The target is acyl carrier protein from Mycobacteriaceae.

Target sequence: MPSSPSTVSTTLLSILRDDLNIDLTRVTPDARLVDDVGLDSVAFAVGMVAIEERLGVALSEEELLTCDTVGELEAAIAAKYRDE

Starting antibody Fv, with heavy (HC) and light (LC) chains each numbered sequentially: VH: QVQLQQSDAELVKPGASVKISCKASGYTFTEFLMHWAKQKPEQGLEWIGYILPENGSTKYNEKFKGKATLTADKSSSTAYMQLNSLTSEDSAVYFCKRGAITHWGQGTTLTVSS VL: DIQMTQSPASLSVSVGETVTITCRASENIKKYLAWYQQKQGKSPQLLVYAASILEDGVPSRFSGSGSGTQYSLKINSLQSEDFGSYYCQHHEKGKITFGGGTRLEIK

In silico complex, binder last:
């Protein structure tokens, strides 16, 4: 059985699909945010605002730059969400 | 299409309590933080706190701890703010807002008068 | 706690002029800054978020810029409907901090 998706995971996927119009069939934990998913700086800014609107957490530009993959971004967001 | 409809203006006496409502429509109520802010005519905007309707989790500006209590009713998509032990310093317009940035309610004017 | 210092507190200008309003933060706020316009008796309306991203429907004569501790809202070729109050807002980890506001009046 697949594990239950977390609130962070569900929210991130919803934003990618609905706010950023990303085809989720390409979105795996190992997918690279820039090279595979195709996020540019505007899409990152839109996504981070949406994350704060929903979860009350935010990543800085510096923190985002240390994330290469979808899994790393999700983990960074989850760490901040739990600290709240 | 997102709408936040706040309850009507209140005129109350010092020492009383009041409960201001904010009914949300046009989006999934449980998926966004609901914030509250205070605005006095000559003092700009102050953040009061938020509630996450999904689980009732709250965070308050230290200045408003003990003054404000935030709750939410998922079944009616309505957020509430109760203000206790009212004084003339509590006279203001109070806004609900969805999320940190977007959508504000129309405001509820509270007048505390002897 | 982060302090937001907004200037000027008020400004009297004519239609057609260019206006710049600034916000200084007490520490690096990493472009987590929004600008609002508020007309008398109305709720605030979002103009700019993430320091420089213009909200849909906002006229292009509005622009935001800045990084670190210094941020600005610029209004080119001021229109009569632009008069009112303006606020900057920092947001981080669900916490919101507002600047003191700028009242923009017709000269």
């Amino acid at each position: 059985m697949p594990s239950s998706p977390s609130t962070v995971s569900t929210t991130l996927l919803s934003i990618l699909r609905d706010d950023l119009n990303i085809d989720l069939t390409r979105v795996t934990p190992d997918a690279r945010l820039v090279d595979d998913v195709g996020l540019d700086s505007v899409a990152f800014a839109v996504g981070m605002v949406a994350i704060e609107e929903r979860l009350g957490v935010a990543l800085s530009e510096e923190e985002l730059l240390t994330c290469d993959t979808v899994g790393e971004l999700e983990a960074a967001i989850a760490a901040k969400y739990r600290d709240e | 299409q997102v709408q936040l409809q706040q309850s009507d203006a209140e005129l109350v006496k010092p020492g009383a309590s009041v409960k201001i409502s904010c009914k949300a429509s046009g989006y999934t109520f449980t998926e966004f933080l609901m914030h509250w802010a205070k605005q006095k005519p000559e003092q700009g905007l102050e953040w009061i706190g938020y509630i996450l309707p999904e689980n009732g989790s709250t965070k308050y500006n230290e200045k408003f701890k003990g003054k404000a209590t935030l709750t939410a009713d998922k079944s009616s998509s309505t957020a509430y703010m109760q203000l206790n032990s009212l004084t003339s310093e509590d006279s203001a317009v109070y806004f609900c807002k969805r999320g940190a940035i977007t959508h504000w309610g129309q405001g509820t004017t509270l007048t505390v008068s002897s | 706690d982060i302090q937001m210092t907004q200037s000027p507190a008020s400004l009297s200008v004519s239609v057609g002029e260019t206006v710049t309003i600034t916000c200084r933060a007490s520490e690096n706020i990493k472009k987590y800054l929004a600008w609002y316009q508020q007309k008398q008796g109305k709720s605030p309306q979002l103009l700019v978020y993430a320091a420089s991203i213009l909200e849909d429907g906002v006229p292009s004569r509005f622009s935001g810029s800045g990084s670190g501790t210094q941020y600005s809202l610029k209004i080119n070729s001021l229109q009569s409907e632009d008069f009112g109050s303006y606020y900057c807002q920092h947001h981080e980890k669900g916490k919101i901090t507002f600047g003191g506001g700028t009242r923009l009046e017709i000269k």

All structures and changes in binding described here are computational predictions, not measured results.

## Candidate 1

HC A100G + LC K93L ranks far worse than the starting design. HC A100, in CDR-H3, only grazes target E52 and E53, while LC K93, in CDR-L3, lies near the like-charged target K80. Removing that repulsion looks reasonable, but the pair yields no reliable pose, and neither edit can be blamed alone. The start remains the working design.

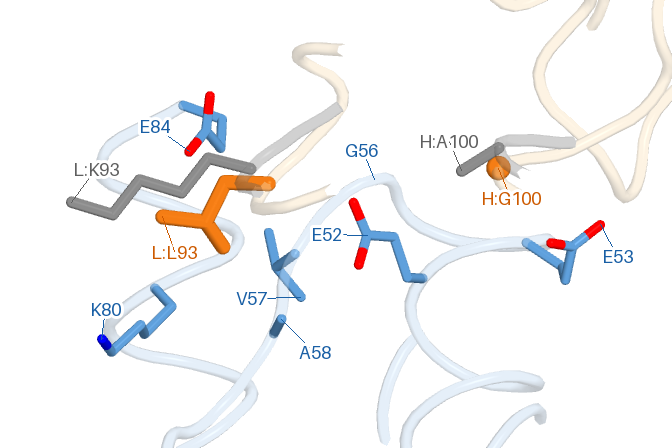
HC A100G + LC K93L overlaid on the earlier pose near target E52, E53 and K80, with old side chains gray, new ones orange and target residues blue. These views use one predicted model apiece and draw its polar contacts as dashes; the text follows the consensus of the predictions, so the two can differ.

## Candidate 2

LC Y32E is expected to be a weaker binder. The CDR-L1 tyrosine hydrogen-bonds to the backbone of target L59. With glutamate the complex cannot be modelled confidently, perhaps because this pose depends on the tyrosine's reach and hydroxyl. The edit is dropped.

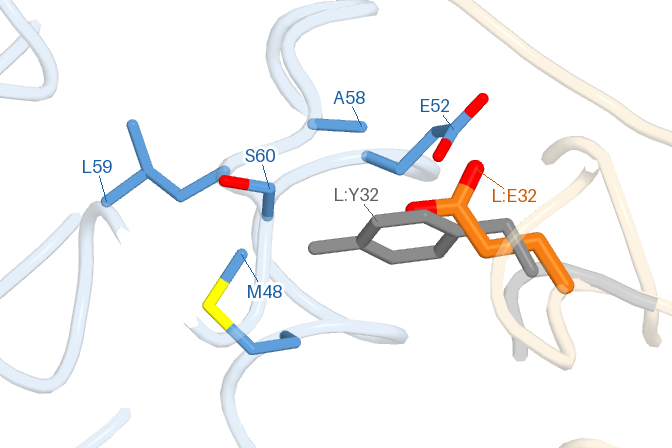
LC Y32E beside target E52, A58 and L59.

## Candidate 3

With HC E31D + F32Y, computed binding goes down. In CDR-H1, HC E31 forms a salt bridge with target R54, and HC F32 rests against target E53 and R54. Both edits are conservative, one shortening the acid and the other adding a hydroxyl, yet together they leave the pose uncertain. Neither is kept.

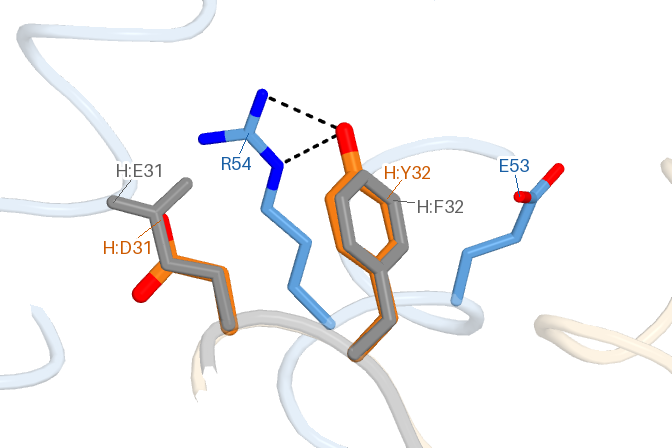
HC E31D + F32Y next to target E53 and R54.

## Candidate 4

HC L33I + I101F ranks better and becomes the working design. The pose shifts. In CDR-H1, HC L33 had a backbone hydrogen bond with target E53 and touched target G56; the isoleucine bonds with the backbone of target R54 and packs against target L55. In CDR-H3, HC 101 trades target V49 for target E52 and E53, whose methylene groups can support a ring.

HC E31 gains contact with target S14, and HC Y50 with target Y81. Hydrogen bonds from HC T102 to target E53 and from LC E92 to target E52 disappear, as does LC Y49's contact with target V49. The new arrangement seems to fit better overall, though the credit cannot be divided between the edits.

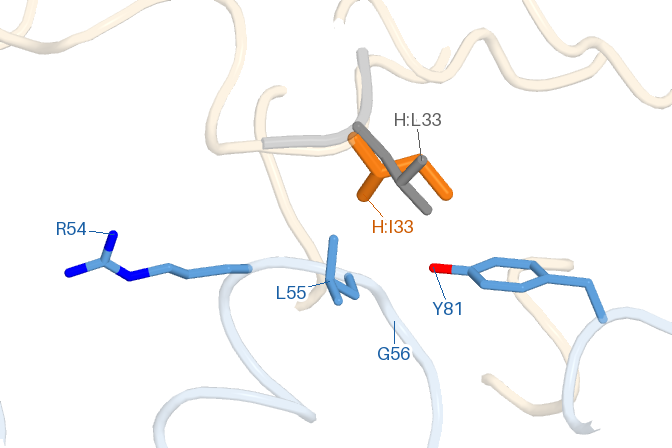
HC L33I near target R54, L55 and G56, with the old binder overlaid on the new pose.

## Candidate 5

LC K95H is strongly disfavored by the calculation. In the shifted pose, this CDR-L3 lysine forms a salt bridge with target D83. Histidine is shorter and mostly neutral, so it probably cannot sustain the pairing, and no dependable pose emerges. The lysine stays.

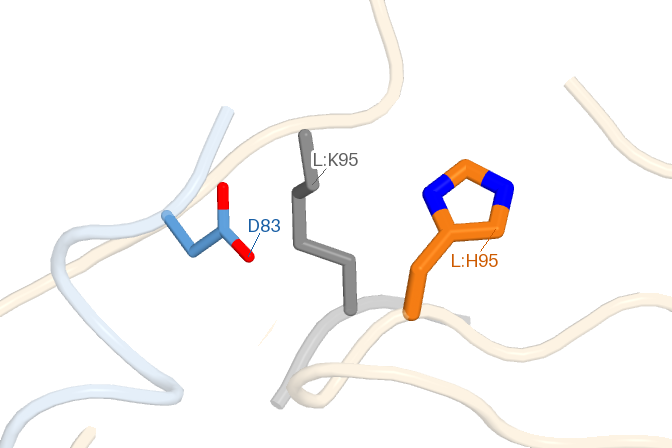
LC K95H and target D83.

## Candidate 6

HC F32R + F101R is predicted to be very harmful and is discarded. HC F32 lies against target R54, and HC F101 against target E52 and E53. Arginine might complement those acids, but at HC 32 it would face another positive charge. Both rings are lost at once and the pose is unresolved, so the effects cannot be separated.

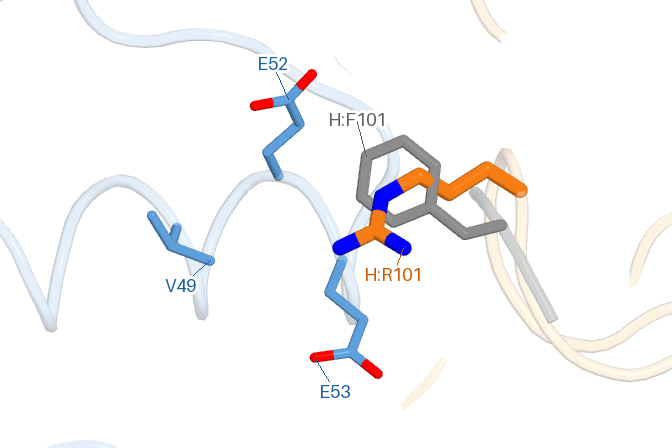
HC F101R overlaid on the earlier pose near target V49, E52 and E53.

## Candidate 7

Computed binding falls sharply with HC L52I. This CDR-H2 leucine packs against target Y81, whereas the isoleucine variant has no trustworthy pose. The two side chains match in size and are both hydrophobic, which suggests that their shape matters here. The working design is unchanged.

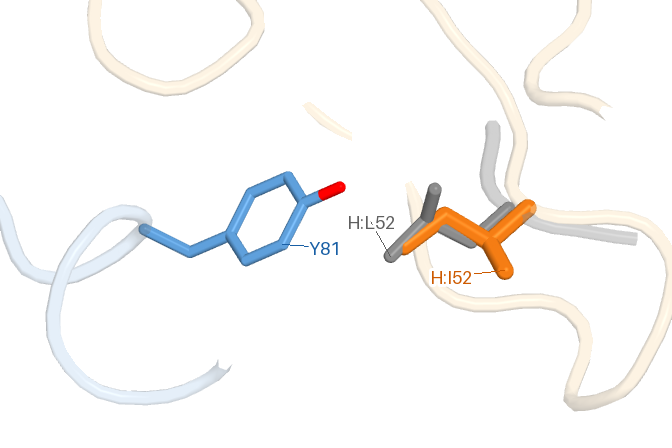
HC L52I beside target Y81.

## Candidate 8

LC Y32E, now made on the design carrying HC L33I + I101F, is favored by the calculation and is carried forward. Here the tyrosine packs against target E52 and A58, no longer bonding to target L59. Glutamate keeps only the A58 contact. Meanwhile target E53 gains a salt bridge with HC R98 and hydrogen bonds with HC T102 and the backbone of HC F101.

The benefit may be indirect, with the smaller side chain letting CDR-H3 settle against the target. The contrast with candidate 2 shows why an edit can be worth revisiting after a pose changes.

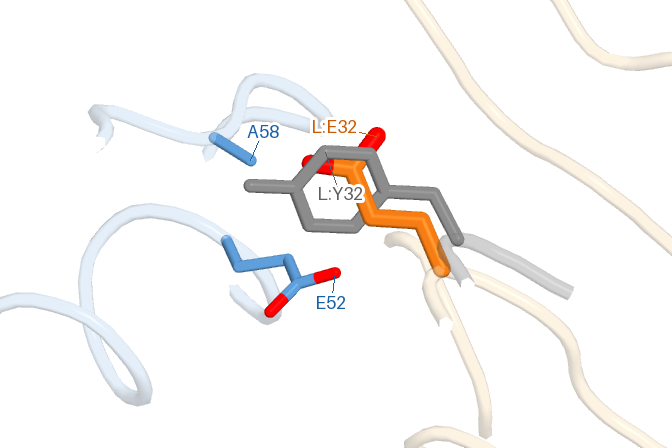
LC Y32E next to target E52 and A58.

## Candidate 9

HC E54I ranks much worse and is set aside. The CDR-H2 glutamate hydrogen-bonds to the backbone of target T10. Isoleucine's side chain cannot make such a bond, which plausibly explains why no convincing pose is found.

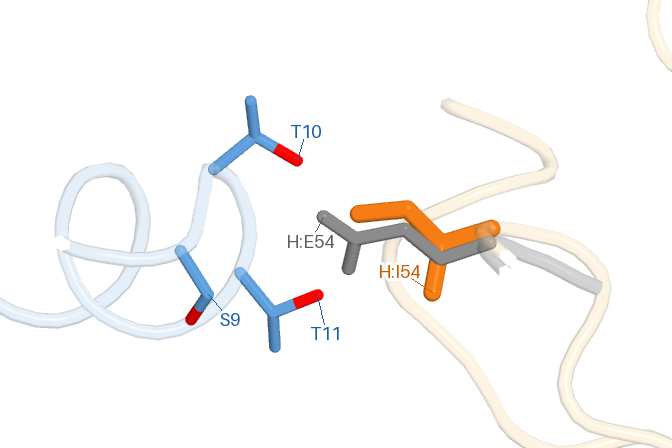
HC E54I overlaid on the earlier pose near target S9, T10 and T11.

## Candidate 10

HC K59F is predicted to be harmful. The CDR-H2 lysine makes a hydrogen bond to the backbone of target Y81 and a salt bridge with target D83; phenylalanine merely brushes D83. The bonds from HC F101 and T102 to target E53 also vanish, along with LC K93's contact with target Y81. The target's acidic tail appears to prefer a positive partner, and lysine is retained.

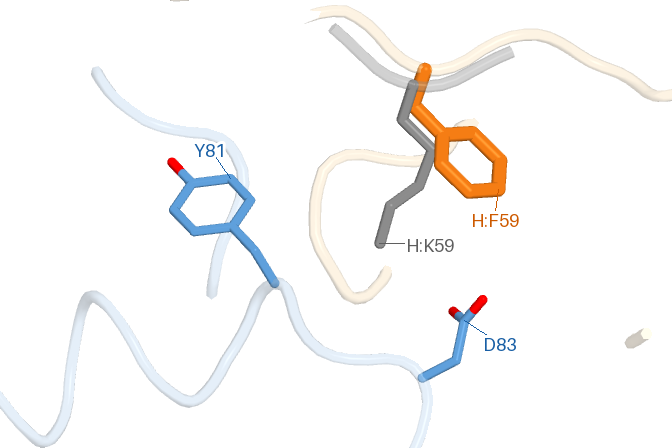
HC K59F beside target Y81 and D83.

## Candidate 11

HC A100E is expected to be a far weaker binder. The alanine now nestles against target E53, and the two share a backbone hydrogen bond. Glutamate gives no reliable pose, probably because it brings bulk and negative charge close to target E52 and E53. The edit is not kept.

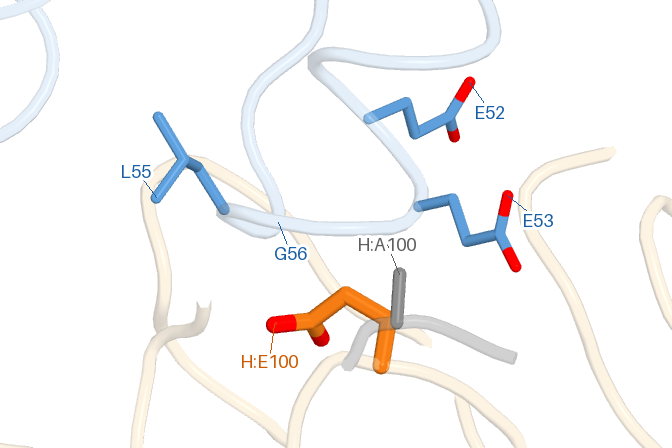
HC A100E among target E52, E53, L55 and G56.

## Candidate 12

The calculation heavily disfavors HC L52S. Small, polar serine can offer little of leucine's packing against target Y81, and the pose becomes uncertain. Taken with candidate 7, this suggests that the site needs both leucine's hydrophobic bulk and its shape. Leucine stays.

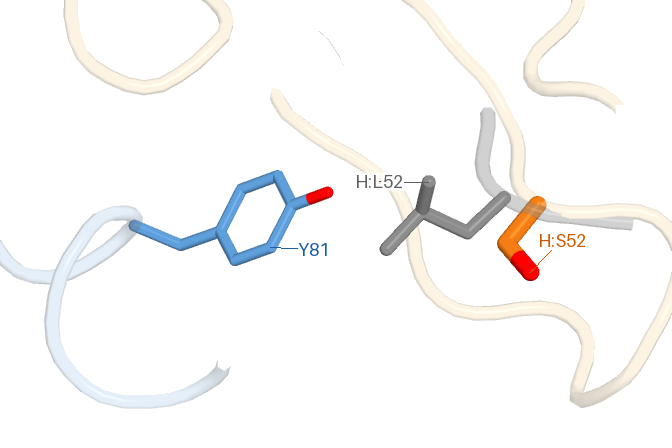
HC L52S overlaid on the earlier pose beside target Y81.

## Candidate 13

With HC F32E, computed binding drops steeply. An acid might seem a good partner for target R54, against which the phenylalanine rests, but no confident model results. The flat ring probably supplies packing that glutamate cannot, and target E53 may repel the new charge. The working design keeps phenylalanine.

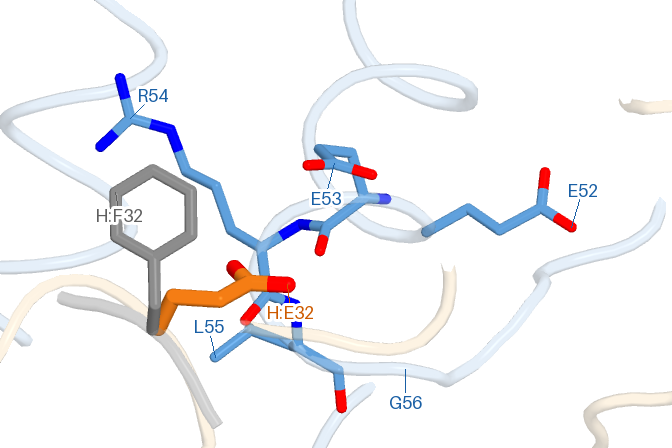
HC F32E overlaid on the earlier pose near target E52, E53 and R54.

## Candidate 14

HC N55D ranks far better and joins the working design. The CDR-H2 asparagine has no lasting contact with the target, whereas aspartate touches target S6. Nearby, HC L52 gains target T7 and HC E54 gains target P5 and S6, while HC F101 loses its backbone bond to target E53.

The loop thus engages more of the target's N-terminal end. A negative charge may suit the start of the helix there, although the new contacts show packing and no salt bridge.

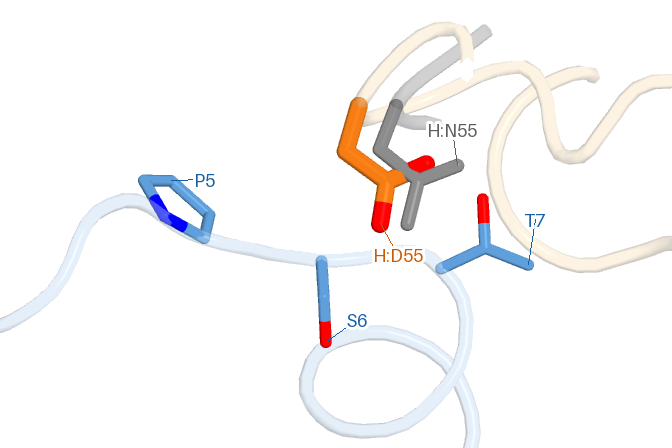
HC N55D next to target P5, S6 and T7.

## Candidate 15

HC I33F is predicted to be severely harmful and is dropped. Isoleucine packs against target L55 while its backbone bonds with that of target R54. No dependable pose is found with phenylalanine, whose larger ring may hold the two backbones apart.

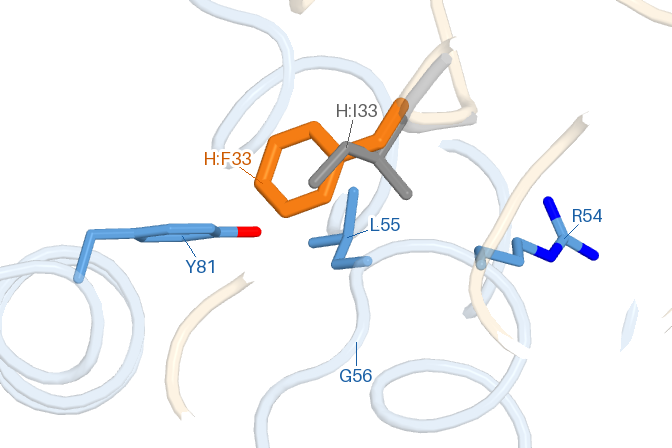
HC I33F overlaid on the earlier pose near target R54, L55 and Y81.

## Candidate 16

HC E31G + L52I is expected to bind much more weakly. Glycine preserves HC E31's backbone hydrogen bond to target T11, but loses the salt bridge with target R54 and both the hydrogen bond and packing with target S14. Isoleucine at HC 52 keeps target Y81 but loses target T7. Contacts from HC D55 to target S6 and LC K93 to target K80 also go. Since HC L52I alone fared badly earlier, the glycine's share is unclear. Neither edit is kept.

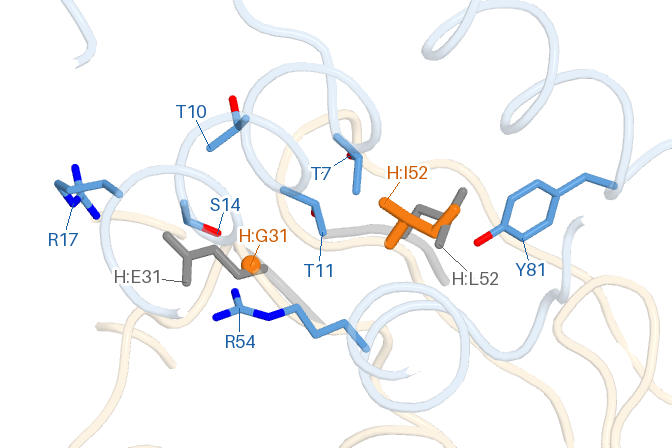
HC E31G + L52I among target T7, T11, S14, R54 and Y81.

## What the predictions favor

The best design is candidate 14, carrying HC L33I + I101F + N55D and LC Y32E. It ranks far better than the start, and its interface is modelled with confidence.

Final sequence: VH: QVQLQQSDAELVKPGASVKISCKASGYTFTEFIMHWAKQKPEQGLEWIGYILPEDGSTKYNEKFKGKATLTADKSSSTAYMQLNSLTSEDSAVYFCKRGAFTHWGQGTTLTVSS VL: DIQMTQSPASLSVSVGETVTITCRASENIKKELAWYQQKQGKSPQLLVYAASILEDGVPSRFSGSGSGTQYSLKINSLQSEDFGSYYCQHHEKGKITFGGGTRLEIK

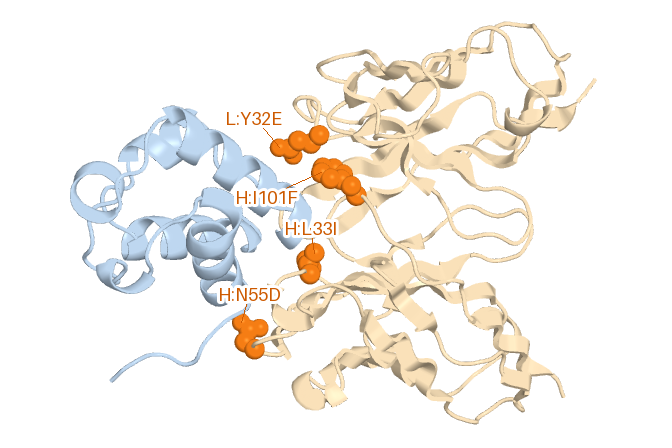
The whole final complex, with the target pale blue, the binder pale orange and side chains that differ from the start as orange spheres.

Around target E52 to G56, the predictions favor close packing and backbone pairing: a ring at HC 32, a compact hydrophobic residue at HC 33 and small alanine at HC 100. HC F101 covers target E52 and E53, although it was never tested alone. HC E31 links target R54 with S14, LC H91 hydrogen-bonds to target E52, and LC G94 pairs with the backbone of target G56.

At the target's N-terminal end, acidic HC E54 and D55 are favored, with leucine at HC 52 spanning target T7 and Y81. At the C-terminal end, target D83 calls for lysines at HC 59 and LC 95. Glutamate at LC 32 is favored only after the pose shift, and it ends up near the like-charged target E52, so its charge may not be what helps.

The calculations argue against acids at HC 32 or 100, a large ring at HC 33, isoleucine or serine at HC 52, isoleucine at HC 54, and giving up either lysine that pairs with target D83.